# Shaping a minibinder against a CopC family protein

The starting design is a helical minibinder of 66 residues, set against a copper resistance CopC family protein from Rhodobacterales.

Target sequence: MLKPLRRRTALLALAFCLAVPAFAHSKKEASSPADGATLSAAPEVITLTFDKPTTVTSIRLTGSDGTDHEVERRSPLTPATTFEATPAAIPAGSYIIEWRGLAEDGHPLQGTVSFSIQ

Starting binder: MELSEELYRKLKRRAYEILEERYGSDADADEIFYYFSNLVLKSKKDFSEEELEDMLEFFIDSVMAQ

In silico complex, binder last:
């Protein structure tokens, strides 16, 4: 059986090693359109879903040709697990959603969602 | 987290400064700061003043980039 000191040392080492991951923060858990999705029609709503309350502070929609498309936020500027926005009517093509937010613990978040419309 | 009256006023003044200096207008300062302050008040974490200033700056820059 290991000595109590080794268990204490393992906890300290584990806490030190996990100190970085122990600052777990909100993550985007899902989106609609799903990342990598191919759609048959322009989406009427963009949805981002998070594992913990997150304040989405910006969202942008860009075509693969570099064109910026308007996105109207539906969700208030407050912490929530679901964010919704209304994109402009967009034609067939390839698109990237770029979003930014703040986690409950104050750290910045960002991500992308890629999708296409046939 | 609760904000002392002094820290609340300091952060609000900072929001006005950022909006005027970077975006040329502080017209939206009251509204933007209202949302930021509510985010802080709802948080279960206590932030240092330095963390709050960094968070405020990111919040303003991100919202204004919308």
């Amino acid at each position: 059986m290991l000595k109590p000191l080794r268990r204490r040392t393992a906890l300290l080492a584990l806490a030190f090693c996990l100190a970085v991951p122990a600052f777990a923060h909100s993550k985007k858990e899902a989106s609609s359109p799903a990342d990598g999705a191919t759609l048959s029609a322009a989406p009427e709503v963009i949805t981002l879903t998070f594992d913990k309350p997150t304040t989405v502070t910006s969202i942008r929609l860009t075509g693969s040709d570099g064109t910026d498309h308007e996105v109207e936020r539906r969700s208030p500027l407050t912490p929530a697990t679901t964010f919704e926005a209304t994109p402009a009517a967009i034609p067939a093509g390839s698109y990237i959603i770029e979003w930014r937010g703040l986690a409950e613990d104050g750290h910045p978040l960002q991500g992308t969602v890629s999708f296409s419309i046939q | 987290m609760e904000l002392s009256e002094e820290l609340y006023r300091k952060l609000k003044r900072r929001a006005y400064e950022i909006l005027e200096e970077r975006y040329g207008s502080d017209a939206d300062a009251d509204e933007i700061f209202y949302y930021f302050s509510n985010l802080v008040l709802k948080s279960k974490k206590d932030f240092s003043e330095e963390e709050l200033e960094d968070m405020l700056e990111f919040f303003i820059d991100s919202v204004m980039a919308q």

Every structure and every effect on binding described here comes from computation, not experiment.

The binder's helices 2 and 3 lie across several target strands and neighbouring loops. From helix 2, Tyr35 meets target Leu77, and Leu39 meets target Thr55 and Leu102. The connecting binder loop runs beside target Glu104, Asp105 and Gly106. Helix 3 lays Met55, Phe58 and Phe59 against the target, while its Ser62 hydrogen-bonds to target Thr57 and Ser58.

Each candidate makes one or two swaps in the parent, meaning the best binder so far.

## Helix 3 and the loop before it

In helix 3, Ser62 hydrogen-bonds to target Thr57 and Ser58, and Val63 touches target Leu77. Is Ser62Arg + Val63His a neutral change for predicted binding?

Result: No, it is highly detrimental, and the candidate cannot be placed reliably. Larger side chains may crowd a close approach to the target, though either swap could be responsible.

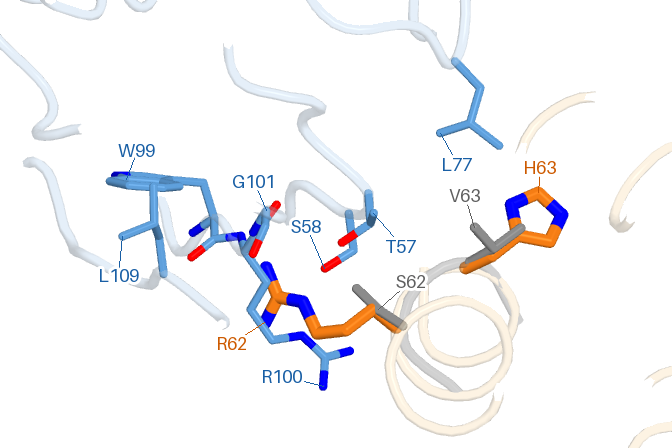
Ser62Arg + Val63His overlaid on the parent's pose near target Thr57, Ser58 and Leu77, with old side chains gray, new ones orange and target residues blue. Throughout, dashed lines are the polar contacts of just the one model drawn; some don't hold up in repeat predictions, and the text doesn't count them.

Glu51, in helix 3, has no lasting contact with the target. Could you judge whether Glu51Lys makes a better or a worse binder?

Result: A better binder, by prediction, and the new parent. Lys51 reaches target Gly106. Replacing a negative charge with a positive one probably suits the nearby acidic target residues Glu104 and Asp105.

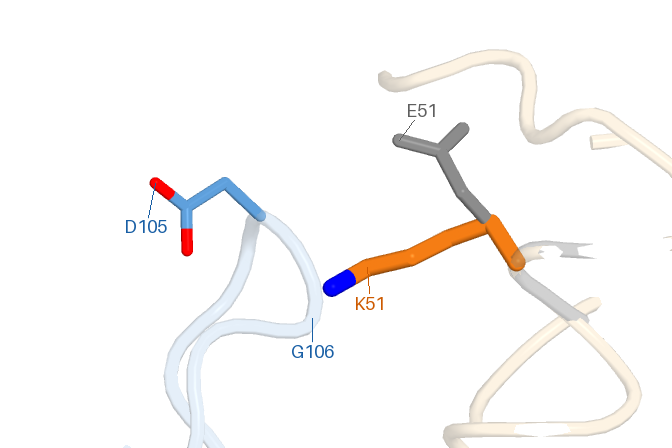
Glu51Lys with target Asp105 and Gly106.

Phe59, in helix 3, lies against target Thr57 and Leu77, a turn from the hydrogen-bonding Ser62. Does the Phe59Tyr + Ser62Asp candidate hold onto the target as well as the parent?

Result: No, it is predicted to hold on far less well, with no dependable pose. Burying a new hydroxyl or carboxylate could be costly, but the two effects cannot be separated.

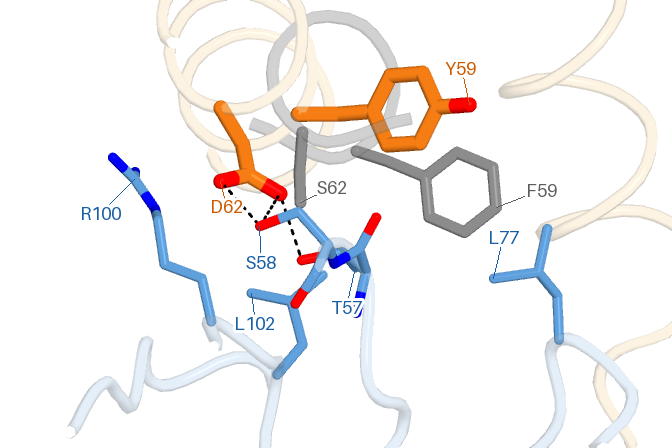
Phe59Tyr + Ser62Asp with target Thr57, Ser58, Leu77 and Leu102.

Ala65, at the end of helix 3, only grazes target Arg60 and Arg100. Would you expect Ala65Val to destabilise the complex?

Result: Yes, the modelled complex is less stable, so the parent stays. Val65 keeps no regular target contact. Valine's branched side chain is less suited to a helix than alanine's, which may unsettle this end.

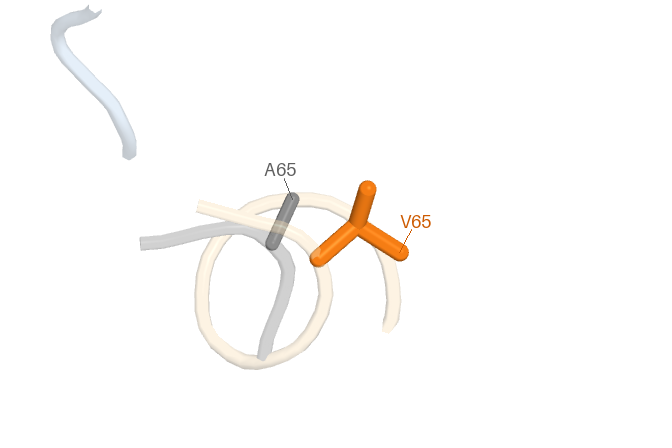
Ala65Val, with the old binder overlaid on the new pose and no target residue close enough to draw.

Phe47, in the binder loop, rests against target Asp105 and Gly106, while Phe59 meets target Thr57 and Leu77. What is your call on Phe47Gln + Phe59Trp: keep, cut or indifferent?

Result: Cut; predicted binding worsens sharply and the pose becomes uncertain. Glutamine gives up an aromatic surface, and tryptophan may be too large for its space. Either could explain the loss.

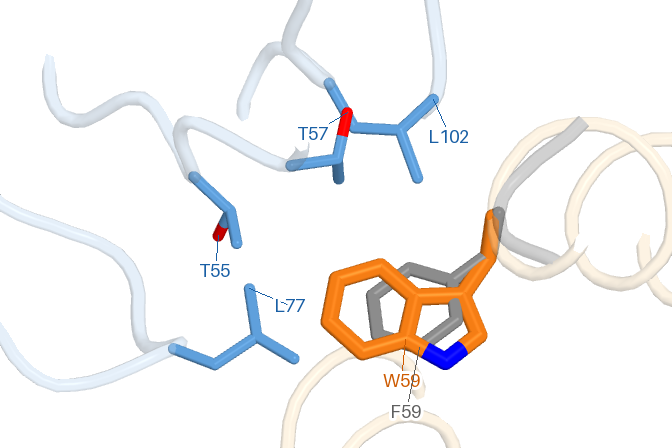
Phe59Trp overlaid on the parent's pose among target Thr55, Thr57, Leu77 and Leu102.

## The connecting loop and the helices beside it

Lys42, in helix 2, has no settled target partner, and Lys45, in the loop, lies against target Asp105. Does Lys42Gln + Lys45Ser help or hurt?

Result: It helps predicted binding, and both swaps are carried forward. Gln42 brushes target Pro79, and Ser45 retains only a faint contact with target Asp105. These light contacts do not explain the gain.

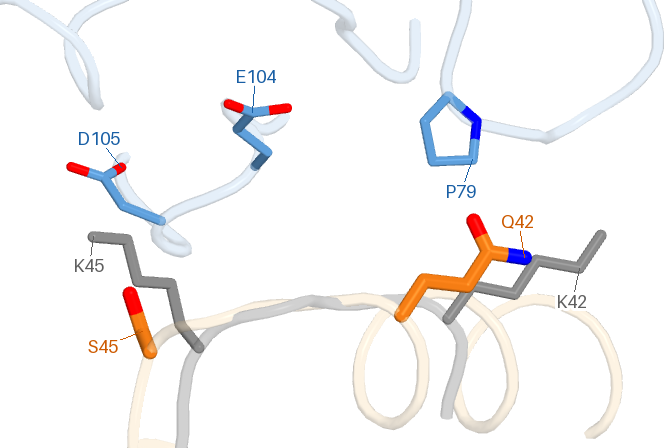
Lys42Gln + Lys45Ser with target Pro79, Glu104 and Asp105.

The binder's Met55, in helix 3, covers target Gly106. Is Met55Asn neutral as far as binding goes?

Result: No, it is predicted to be severely detrimental, leaving no trustworthy pose. Glycine has no side chain, so a long, nonpolar methionine can lie close over its backbone. Short, polar asparagine probably cannot fill that space, and it also favors a helix less.

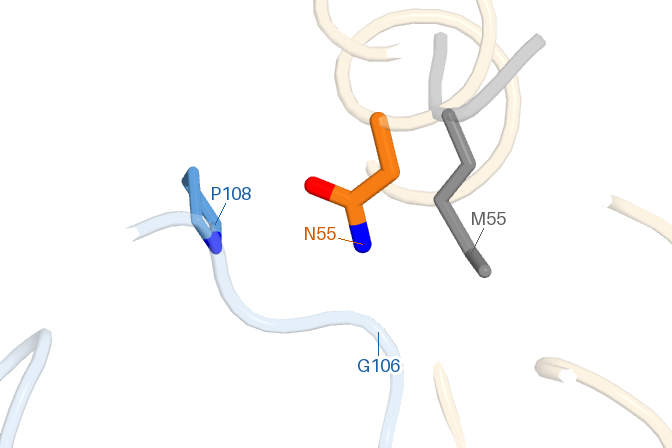
Met55Asn with target Gly106 and Pro108.

In this parent, Phe47 contacts target Asp105 and Gly106, and Phe59 contacts target Thr57, Leu77 and Leu102. Would you say Phe47Lys + Phe59Ile gives a better or a worse binder?

Result: A much worse binder in the prediction, with no reliable placement. Isoleucine is nonpolar but lacks the flat ring, and lysine removes the other ring too. Lost aromatic packing is a plausible cause, though neither position can be singled out.

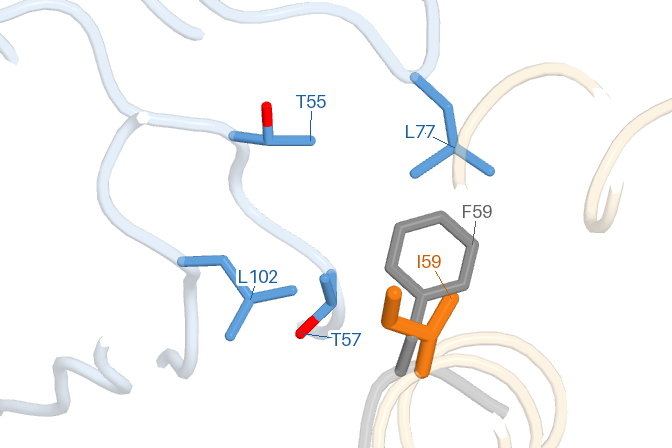
Phe59Ile among target Thr55, Thr57, Leu77 and Leu102.

Leu39, in helix 2, sits against target Thr55 and Leu102. Does the Leu39Met candidate still hold on as well as before?

Result: Yes, it is predicted to hold on even better, and it becomes the parent. Met39 keeps those contacts and adds target Pro79. Its longer, flexible side chain seems to span more of this patch while remaining nonpolar.

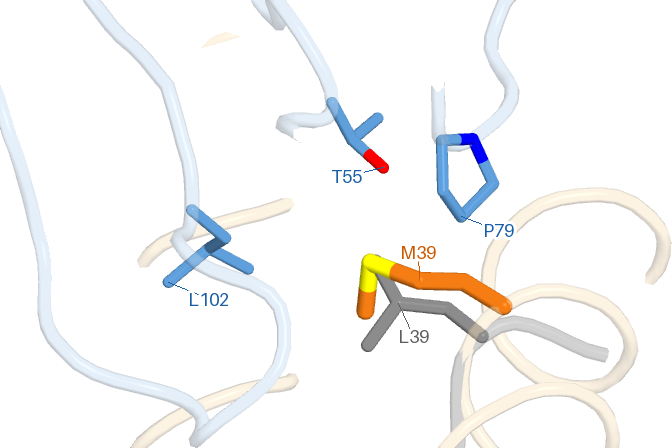
Leu39Met with target Thr55, Pro79 and Leu102.

Ser45, in the loop, skims target Glu104 and Asp105, and Ala65, in helix 3, skims target Arg60. Would you expect Ser45Arg + Ala65Ser to destabilise the complex?

Result: No, the computed complex is stabilised, and both swaps join the parent. Arg45 lies against target Glu104 and Asp105, Ser65 lightly touches target Ser58, Arg60 and Arg100, and binder Gln42 now meets target Thr78. Meanwhile, binder Ser43 and Lys51 lose hydrogen bonds to the backbone of target Glu104 and Gly106, respectively, and Phe47 leaves that glycine.

Arginine's reach and charge plausibly suit the acidic loop, but Ser65 may share the credit. The earlier gain came with a lysine removed from position 45, so charge alone is an incomplete explanation.

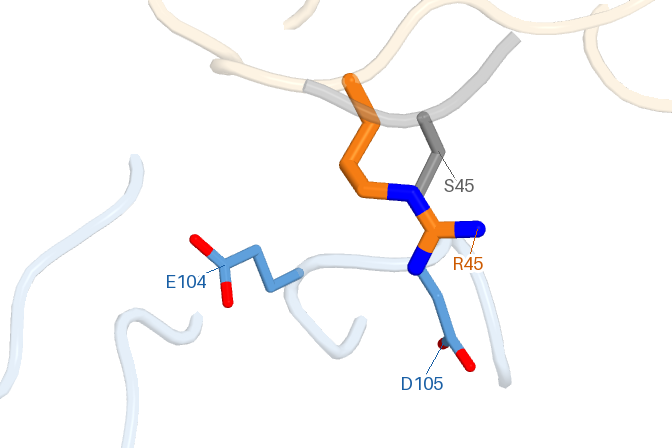
Ser45Arg with target Glu104 and Asp105.

## The strands beneath helix 3

Phe58, in helix 3, nestles among target Arg100, Gly101, Leu102 and Pro108, while binder Asp61 just reaches target Arg100. Is Phe58Gln + Asp61Ser one to keep, to cut, or neither?

Result: Cut; predicted binding falls steeply and no pose is convincing. Losing a well-surrounded ring is a likely cause, although removing a negative charge near target Arg100 could also matter.

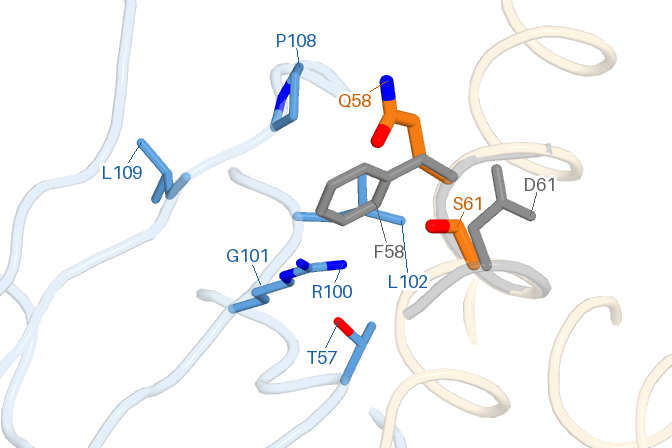
Phe58Gln + Asp61Ser overlaid on the parent's pose near target Arg100, Gly101, Leu102 and Pro108.

Phe58 in the parent still occupies that same site. Does Phe58Tyr help or hurt?

Result: It hurts predicted binding, though less drastically. Tyr58 stays against target Gly101, Leu102 and Pro108 and hydrogen-bonds to the backbone of target Gly101 and Leu109, but loses target Arg100. The hydroxyl may shift the ring, or cost more to strip of water than its bonds repay. New hydrogen bonds need not mean a better design.

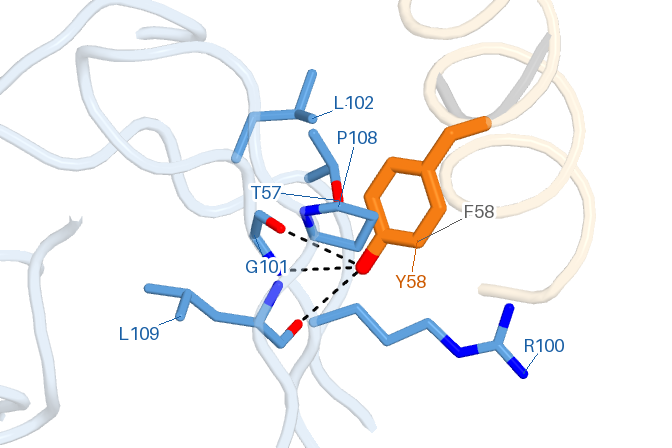
Phe58Tyr with target Arg100, Gly101, Leu102, Pro108 and Leu109.

## The flanks of the interface

Gln42, in helix 2, leans on target Thr78. Is Gln42Phe a neutral change?

Result: Yes, predicted binding is about the same, so the parent is retained. Phe42 also meets target Thr78 and finds no further partner. This spot appears to accept either a polar or an aromatic side chain.

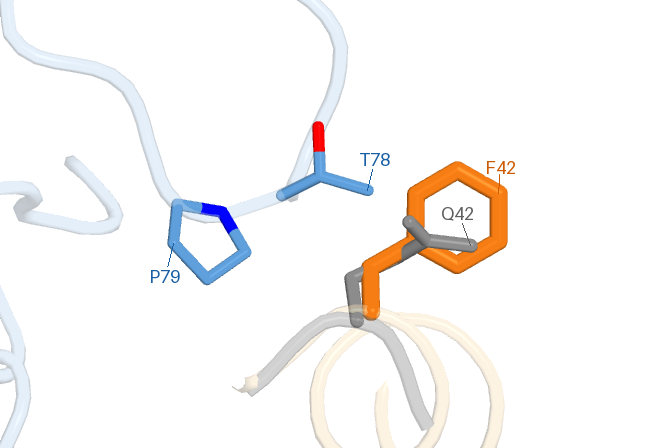
Gln42Phe with target Thr78 and Pro79.

Tyr35, in helix 2, lies against target Leu77. Could you assess whether Tyr35Val makes the binder better or worse?

Result: Worse, according to the prediction. Val35 still touches target Leu77, and binder Arg45 gains a salt bridge to target Glu104, yet that does not compensate. Valine probably covers the leucine less fully than the broad ring does.

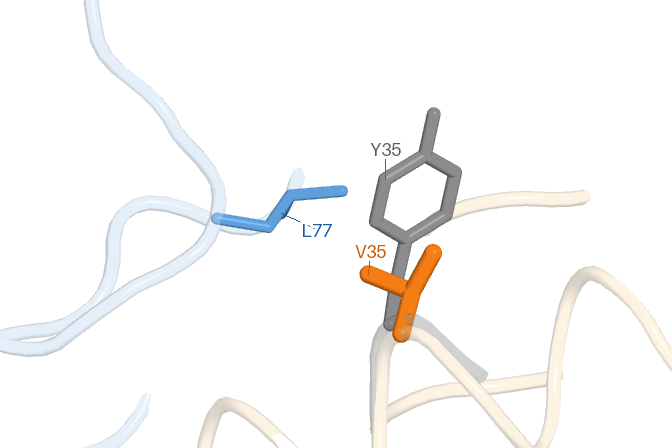
Tyr35Val with target Leu77.

Tyr16, in helix 1, makes no sustained target contact, while Ser62 hydrogen-bonds to target Thr57 and Ser58. Does the Tyr16Lys + Ser62Thr candidate hold on as well as the parent?

Result: Yes, about as well in the model, and the parent is unchanged. Lys16 also stays clear of the target. Thr62 keeps the bond to target Thr57, loses the one to target Ser58 and touches target Arg100, which binder Phe58 no longer contacts. Binder Arg45 forms a salt bridge with target Glu104. A small hydroxyl-bearing side chain seems to be tolerated at position 62 in either form.

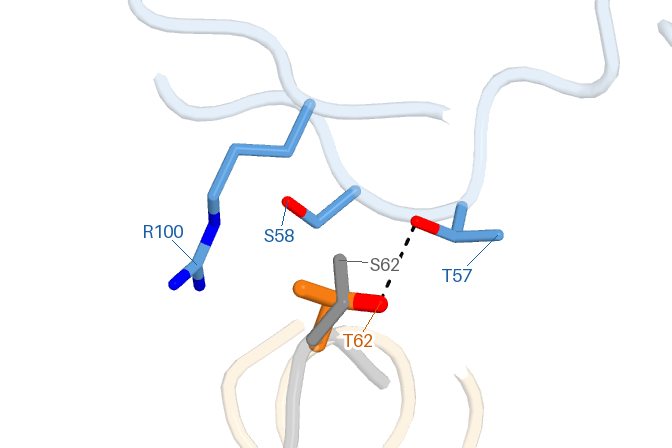
Ser62Thr with target Thr57, Ser58 and Arg100.

Asp46 and Ser48, both in the binder loop, have no consistent target partners. Would you expect Asp46Ile + Ser48Thr to destabilise the complex?

Result: Yes, the complex is predicted to be less stable, and the swaps are dropped. Neither new residue engages the target, although binder Val63 regains its starting contact with target Leu77. The contacts do not account for the loss; a change in the loop's preferred shape is one possibility.

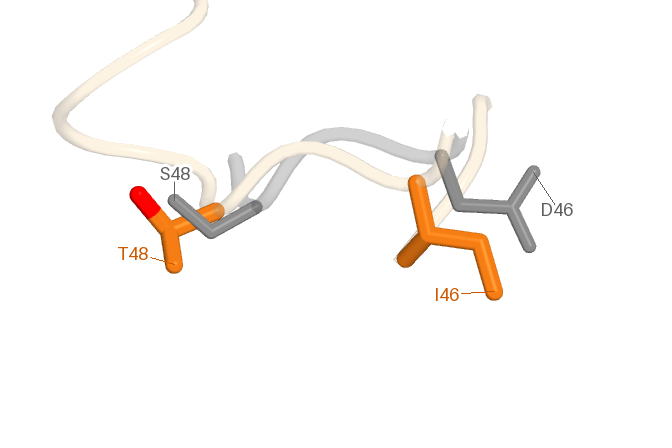
Asp46Ile + Ser48Thr, with no target residue close enough to draw.

## The interface as a whole

The best design carries Leu39Met + Lys42Gln + Lys45Arg + Glu51Lys + Ala65Ser. It is predicted to bind far better than the starting design, with a confidently modelled interface.

Final binder: MELSEELYRKLKRRAYEILEERYGSDADADEIFYYFSNMVLQSKRDFSEEKLEDMLEFFIDSVMSQ

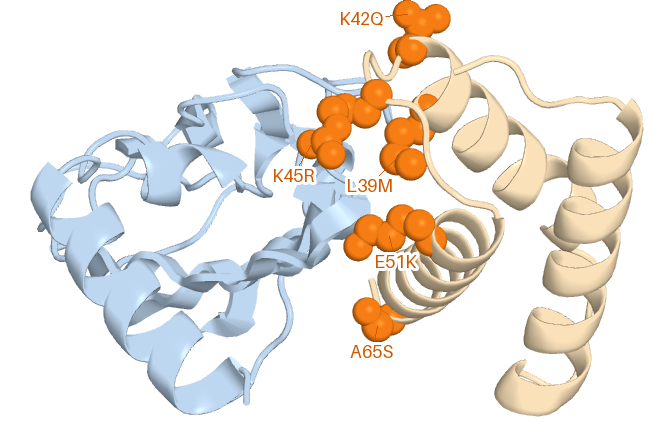
The final complex, with the target pale blue, the binder pale orange and side chains that differ from the start as orange spheres.

The predictions favor a nonpolar centre: Phe58 over target Gly101, Leu102 and Pro108, Met55 over target Gly106, Met39 spanning target Thr55, Pro79 and Leu102, and Tyr35 against target Leu77. They also support keeping Phe59 against target Thr57, Leu77 and Leu102, Phe47 beside target Asp105, and a small hydroxyl at position 62 facing target Thr57, though these positions change only in paired swaps.

Near the target's acidic loop, they favor lysine over glutamate at binder position 51 and, less certainly, arginine at 45. Position 42 accepts glutamine or phenylalanine.

They argue against polar groups at binder positions 55 and 58, valine at 35 or 65, and the Asp46Ile + Ser48Thr pair. Bulky or charged residues at 62 also look risky, on the evidence of paired swaps alone.